# Mutating an antibody Fv against an antidote protein

The binder covers a mostly helical surface on the addiction module antidote protein of *Candidatus* Erwinia dacicola. Hydrophobic side chains and a glutamate meet the antibody's heavy chain (HC), while arginines and lysines face acidic loops of its light chain (LC).

Target: MTNKFNNQQEIVEYLNLQAESGYHRVLIAAIRTVVRDKGVDPVAREACMTIDEVGSTLSGKTEPSFSAILKITKALRLKLHFTIA

Starting Fv: VH: DVQLQESGPSLVKPSQTLSLTCSVTGDSVTSSNWSWIRKFPGNRLEYMGYVSSGGLLYYNPSLKSRISITRDTSKNQYYLDLNSVTTEDTATYYCANNLLEYWGQGTLVTVSA VL: DIVLTQSPATLSVTPGNSVSLSCRASQSIEDVLHWYQQKSHESPRLLIKFADELNSGIPSRFSGSGSGTDFTLSINSVETEDFGMYFCQQLDEFPRTFGGGTKLEIK

Co-folded model of the target and the binder:
Amino acid sequence: MTNKFNNQQEIVEYLNLQAESGYHRVLIAAIRTVVRDKGVDPVAREACMTIDEVGSTLSGKTEPSFSAILKITKALRLKLHFTIA
Amino acid sequence: DVQLQESGPSLVKPSQTLSLTCSVTGDSVTSSNWSWIRKFPGNRLEYMGYVSSGGLLYYNPSLKSRISITRDTSKNQYYLDLNSVTTEDTATYYCANNLLEYWGQGTLVTVSA
Amino acid sequence: DIVLTQSPATLSVTPGNSVSLSCRASQSIEDVLHWYQQKSHESPRLLIKFADELNSGIPSRFSGSGSGTDFTLSINSVETEDFGMYFCQQLDEFPRTFGGGTKLEIK
């Protein structure tokens, strides 16, 4: 893996593009990519989650809890905002 | 039922801008996400980019300086502009929804002097 | 970019026999992979979503499997209308990328 994102704005743009896909599994995969780029260990520590909990949350094979997703996005220093479609 | 139809010229000269229209029926162009894909001779597919319902744009880095995707809500259409074309841009161009579940019929564009 | 490698490039089969088509990703894409069929003079047709979900209206002789980097499209008892090109596509990252295709042809 190489550094994929140069700054937080690129991360936000990437996540928003994947979120627009309409499938939660595509957004989960996008969050996983950002977590891998930043390092799973520091993100898990900041989220107060184990590495295994982060991995299972972002695997795409389970329905993750919304609170787990919010912990991870907060650890990535991101805020959730809604816009009118 | 969503239907997509490409239209535009079938022949474009090198160095000109290739401009295509996708007409959308069965959904609003501003309430869904829309993509452009092209298929080269030899069956290679390339995802060109999309525009989201909220107006977010994505362009494939291979095309970034040359590509523009826009919408016209009054006509329920979205558009592809590809600048400075060469013979290597000869392809069948498709419009599709973002997850590529619904595709237009495709339009062959030949770039030739 | 995520590279998808499809094999074989061409697969010759007698109708009635079963076949499997391979798609391998250059990194894990979990299950975020679609399969398409494209017959001559037609648009691509979505067959399988998310590695193993049969799209509405697709015959049950089509099935998909795999996760991570290795994916398979299976056609049980190939019919004459099944001949054509088959492409895999990943949606795990941008840019979206396609495999080079497998041509399924009559033996």

The structures are modeled, so every effect on binding is a prediction rather than a measurement. Binder residues carry HC or LC and are numbered sequentially along each chain; unprefixed residues are the target's.

## Candidate 1

LC V32M is predicted to strengthen binding. The CDR-L1 valine only grazes A29, whereas methionine lies against R25, V26 and A29. Its longer, flexible side chain probably fills space along this helix, outweighing a lost salt bridge between LC E30 and R32. This becomes the running best.

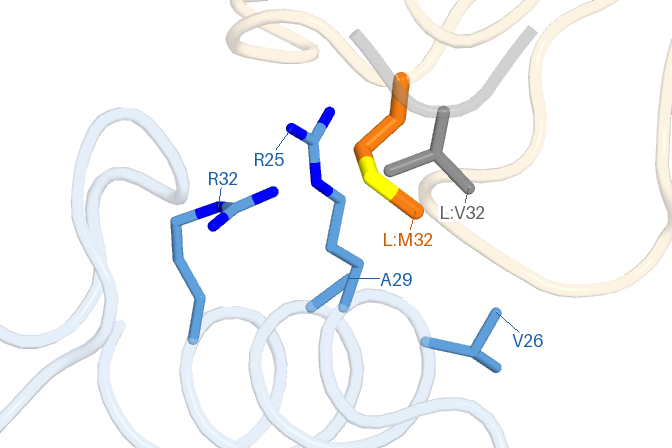
LC V32M (old side chain gray, new orange) beside target R25, V26, A29 and R32 (blue). Only one of the repeated predictions is pictured each time, with dashes for its possible hydrogen bonds; the text counts only contacts that most of the models share.

## Candidate 2

With LC E93L, the binder likely ranks alongside the running best, which stays. The CDR-L3 glutamate forms a salt bridge with K4 and a hydrogen bond to T33; leucine instead rests against K4 and Y14. That packing, with new bridges from LC E30 and LC D31 to R32, may compensate.

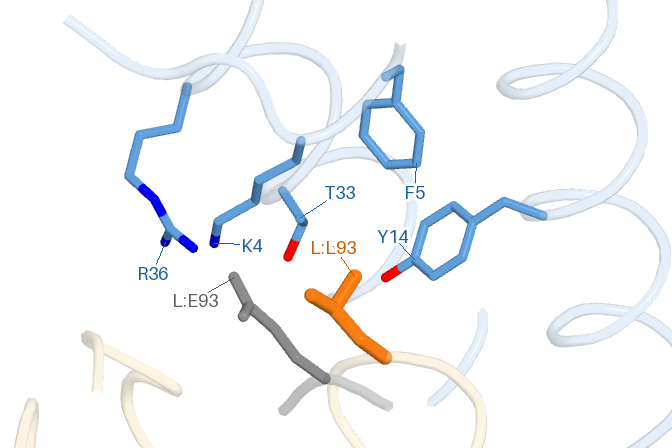
LC E93L with target K4, Y14, T33 and R36.

## Candidate 3

HC L56F is predicted to lower affinity and is dropped. The CDR-H2 leucine nestles against N16, L17 and E20, but phenylalanine merely brushes L17. The rigid ring seems a poor fit here.

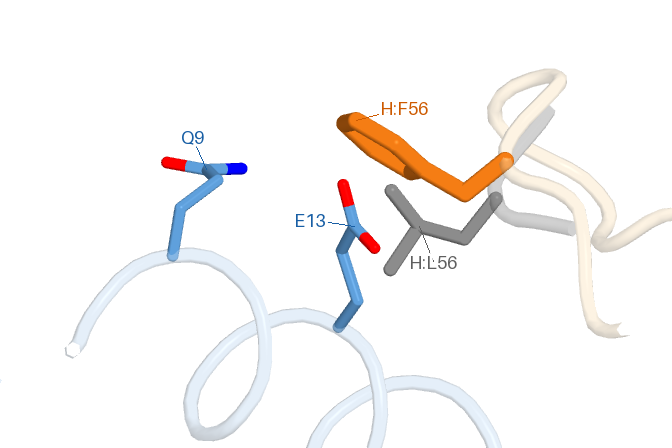
HC L56F near target Q9 and E13, with the old binder superposed on the new pose.

## Candidate 4

The variant with HC L99F, LC S28Y and LC R96P is a much weaker predicted binder than the running best. In CDR-H3, phenylalanine keeps the Y23 contact and adds S21. However, the backbone hydrogen bond from LC position 28 to R36 disappears, and proline cannot replace arginine's bond to Q18. These polar losses may matter, though the mutations cannot be separated. None is kept.

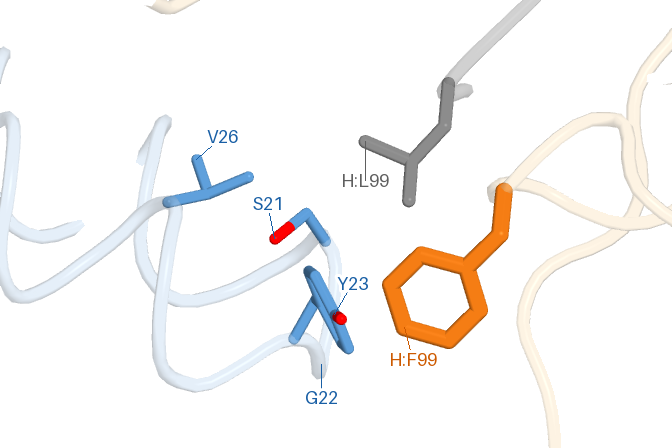
HC L99F with target S21, G22, Y23 and V26.

## Candidate 5

Together, HC S52V, LC F50R and LC L91Y sharply weaken predicted binding and are discarded. Beforehand, HC S52 hydrogen-bonds to E20, LC F50 leans on R25, and LC L91 has no stable contact. The variant cannot be placed reliably, so its contacts are unknown. Arginine beside R25 could be repulsive, but that is conjecture.

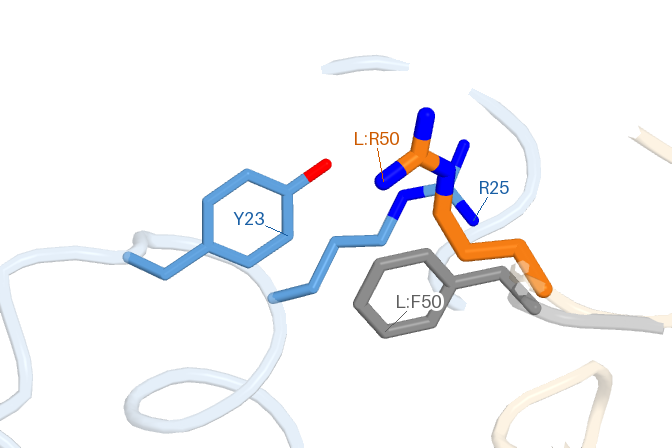
LC F50R near target Y23 and R25, with the variant superposed on the earlier pose.

## Candidate 6

With LC E93Q, the binder likely ranks far below the running best, so glutamate stays. Glutamine trades the K4 salt bridge for a hydrogen bond and leaves T33, while HC S52 and HC G54 lose their bonds to E20. Leucine removed the same charge harmlessly, so charge alone cannot explain this, and the contacts leave the size of the drop unclear.

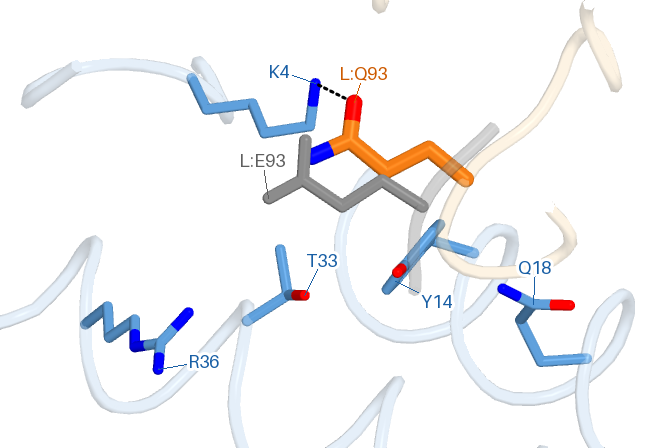
LC E93Q with target K4, Y14, Q18, T33 and R36.

## Candidate 7

LC F94L is modeled as affinity-enhancing and is carried forward. Phenylalanine in CDR-L3 contacts L17 and Q18; leucine sits against Y14 and Q18 and adds a backbone hydrogen bond to Y14. The smaller side chain may let the loop settle better, as neighboring LC E93 also gains a salt bridge with R36.

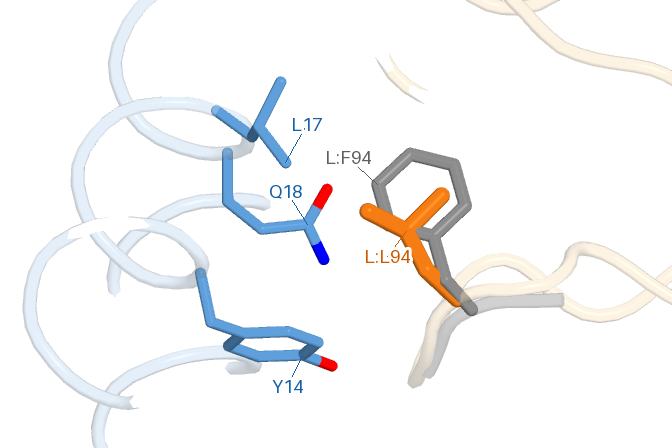
LC F94L with target Y14, L17 and Q18.

## Candidate 8

The variant with HC S52T, HC G54S and LC R96Y is a stronger predicted binder and becomes the running best. Threonine gives up serine's hydrogen bond to E20 but contacts both L17 and E20. The new HC S54 adds a side-chain bond to E20 beside the existing backbone one. Tyrosine preserves arginine's bond to Q18, which HC Y50 now also engages. Hydroxyl groups plausibly suit these polar partners, but no single mutation can take the credit.

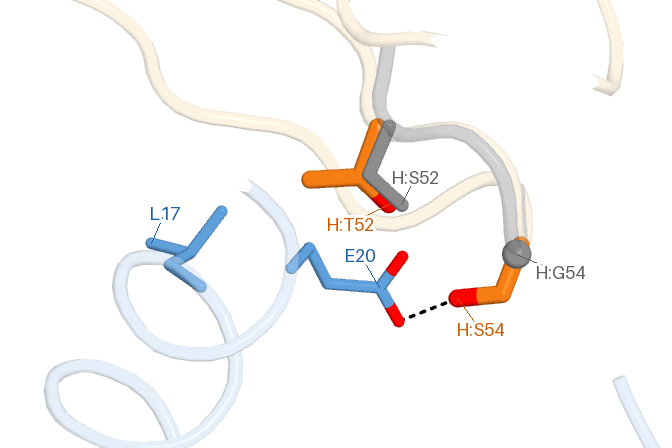
HC S52T and HC G54S with target L17 and E20.

## Candidate 9

HC L57F leaves predicted binding about as it is and is not adopted. Both side chains only skim L17, suggesting that this CDR-H2 position is peripheral.

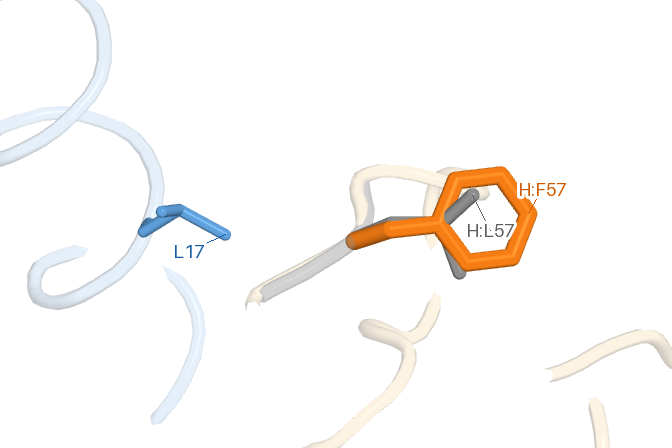
HC L57F near target L17.

## Candidate 10

With HC Y58F, the binder likely ranks level with the running best. Either ring rests on L17, so the hydroxyl appears dispensable. Tyrosine stays.

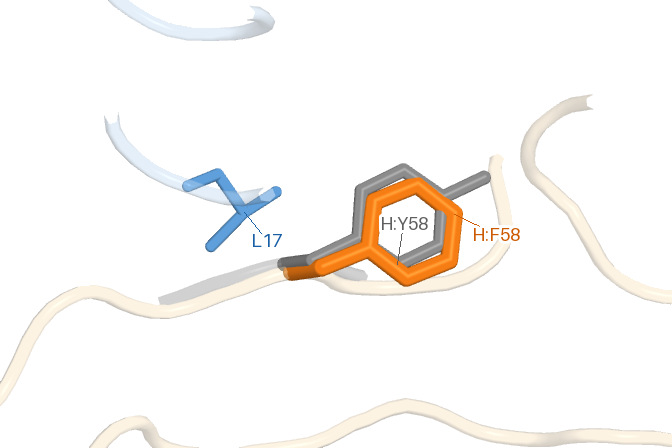
HC Y58F with target L17.

## Candidate 11

The combination of LC Q27W, LC D31Y and LC E93F is predicted to lower affinity and is dropped. Tryptophan reaches K4, and phenylalanine contacts K4, F5, Y14 and T33. But the salt bridges from LC D31 to R25 and K61, and from LC E93 to K4 and R36, are gone. Aromatic packing apparently fails to repay those combined losses.

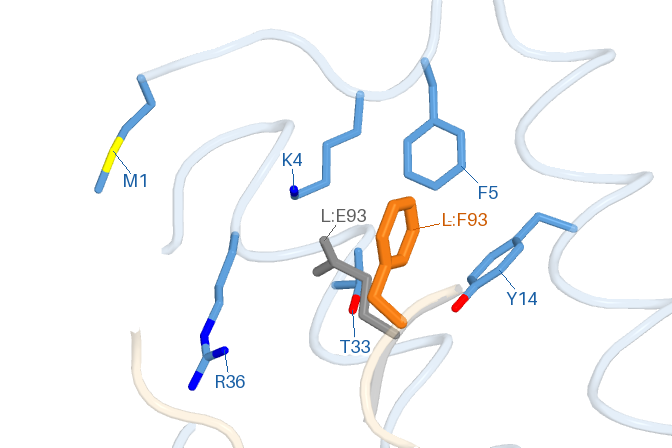
LC E93F with target K4, F5, Y14, T33 and R36.

## Candidate 12

The LC S28Q variant is much like the running best in predicted binding and is not kept. A glancing contact with R36 becomes a backbone hydrogen bond, which may be too exposed to add much.

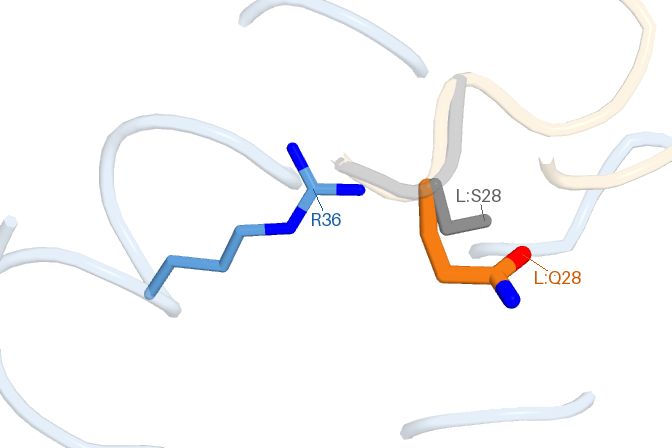
LC S28Q with target R36.

## Candidate 13

Together, HC Y50S, HC S53F and HC S54V are predicted to weaken binding and are set aside. Shrinking the tyrosine removes its packing against L17 and its hydrogen bonds to Q18 and the L17 backbone. Phenylalanine and valine still touch E20 but lose the serines' bonds to it. Either loss could be responsible.

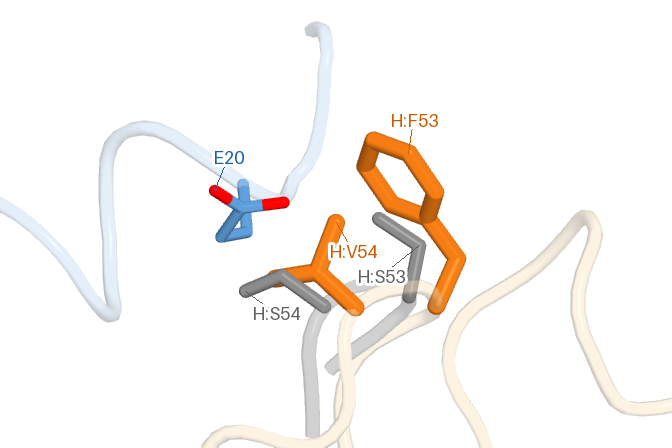
HC S53F and HC S54V with target E20.

## Candidate 14

With HC T52S, HC S53E and LC L94I, the binder likely ranks below the running best, which stands. Isoleucine reproduces leucine's contacts, and serine regains a bond to E20 while losing L17. The glutamate forfeits HC S53's hydrogen bond and brings a like charge near E20, a plausible but unisolated cause.

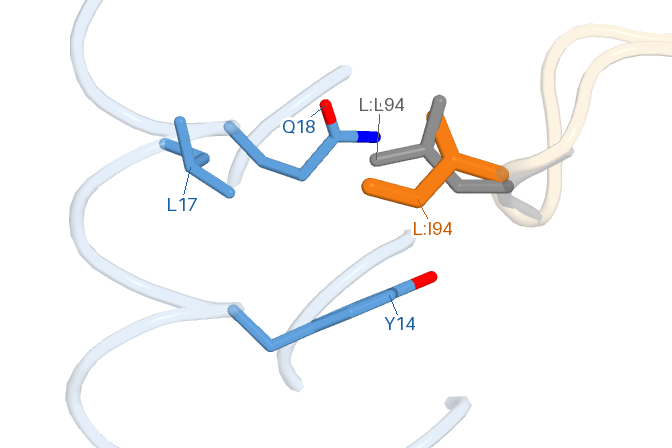
LC L94I with target Y14, L17 and Q18.

## Candidate 15

The set HC N98R, HC L99G and LC E93L is modeled as strongly affinity-lowering and is rejected. Arginine loses asparagine's hydrogen bond to the S21 backbone, and glycine gives up most of leucine's contact with Y23 and V26. LC L93 keeps only K4 contact, without a salt bridge. Since that mutation was neutral alone, albeit in an earlier background, suspicion falls on CDR-H3.

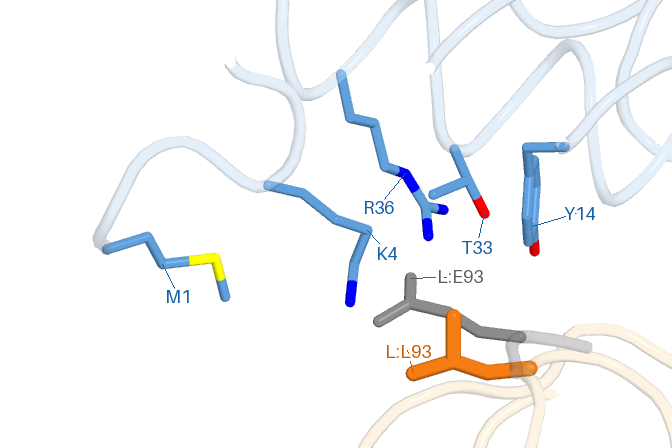
LC E93L with target K4, Y14, T33 and R36.

## Candidate 16

The HC L56M variant is predicted to bind much like the running best, so leucine stays. Methionine loses E20 but holds N16 and L17, which suggests that a flexible chain fits where phenylalanine's ring does not.

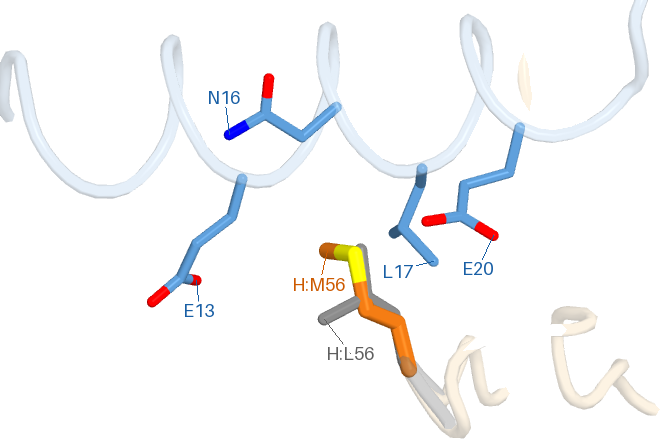
HC L56M with target E13, N16, L17 and E20.

## Candidate 17

Together, LC Q27D, LC D92Q and LC E93F greatly weaken predicted binding and are dropped. Aspartate loses a faint contact with R36. LC Q92 replaces salt bridges to R32 and R36 with hydrogen bonds to R32, T33 and the A29 backbone. Phenylalanine touches N3 and T33 but cannot bridge K4 or R36. Neutralizing both CDR-L3 acids probably leaves this basic patch poorly matched.

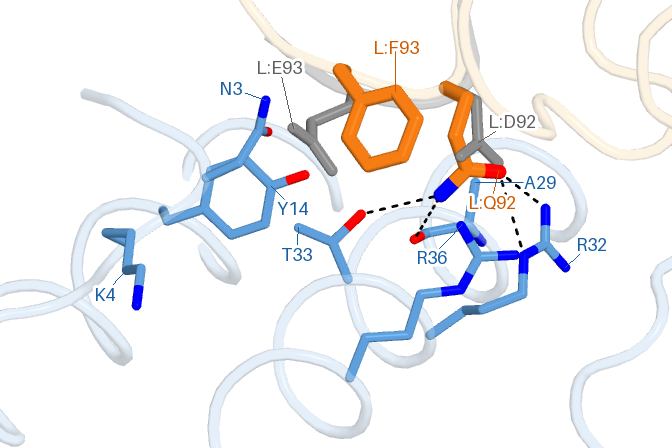
LC D92Q and LC E93F with target K4, A29, R32, T33 and R36.

## What this target wants

The overall best is candidate 8, carrying HC S52T, HC G54S, LC V32M, LC F94L and LC R96Y. Its modeled interface is confident, and its predicted binding is far better than the starting design's.

Final Fv: VH: DVQLQESGPSLVKPSQTLSLTCSVTGDSVTSSNWSWIRKFPGNRLEYMGYVTSSGLLYYNPSLKSRISITRDTSKNQYYLDLNSVTTEDTATYYCANNLLEYWGQGTLVTVSA VL: DIVLTQSPATLSVTPGNSVSLSCRASQSIEDMLHWYQQKSHESPRLLIKFADELNSGIPSRFSGSGSGTDFTLSINSVETEDFGMYFCQQLDELPYTFGGGTKLEIK

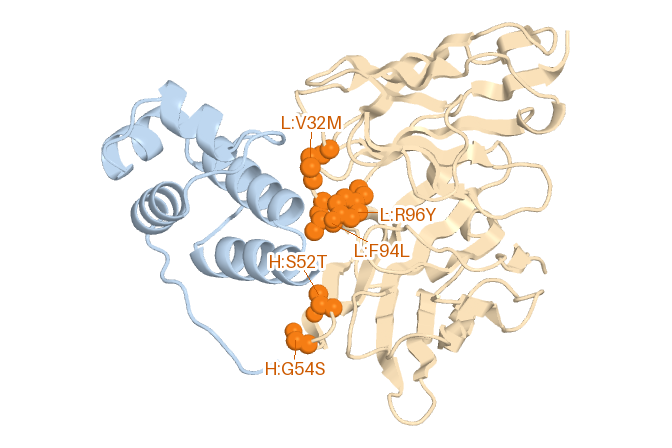
The final complex, with the target pale blue, the binder pale orange and mutated side chains as orange spheres.

The predictions favor well-fitted aliphatic side chains: methionine at LC 32 against R25, V26 and A29, leucine at LC 94 against Y14 and Q18, and leucine or methionine at HC 56 against N16 and L17. Either tyrosine or phenylalanine at HC 58 covers L17.

On evidence from grouped mutations, they also favor small hydroxyl residues at HC 52 to 54 around E20, tyrosines at HC 50 and LC 96 for Q18, and HC N98 and HC L99 against S21, Y23 and V26. Acids at LC 31, 92 and 93 complement K4, R25, R32, R36 and K61, although leucine alone is tolerated at LC 93.

The models argue against phenylalanine at HC 56, glutamine at LC 93 and, less directly, acidic or hydrophobic replacements for the serines beside E20, or removing several light-chain acids at once.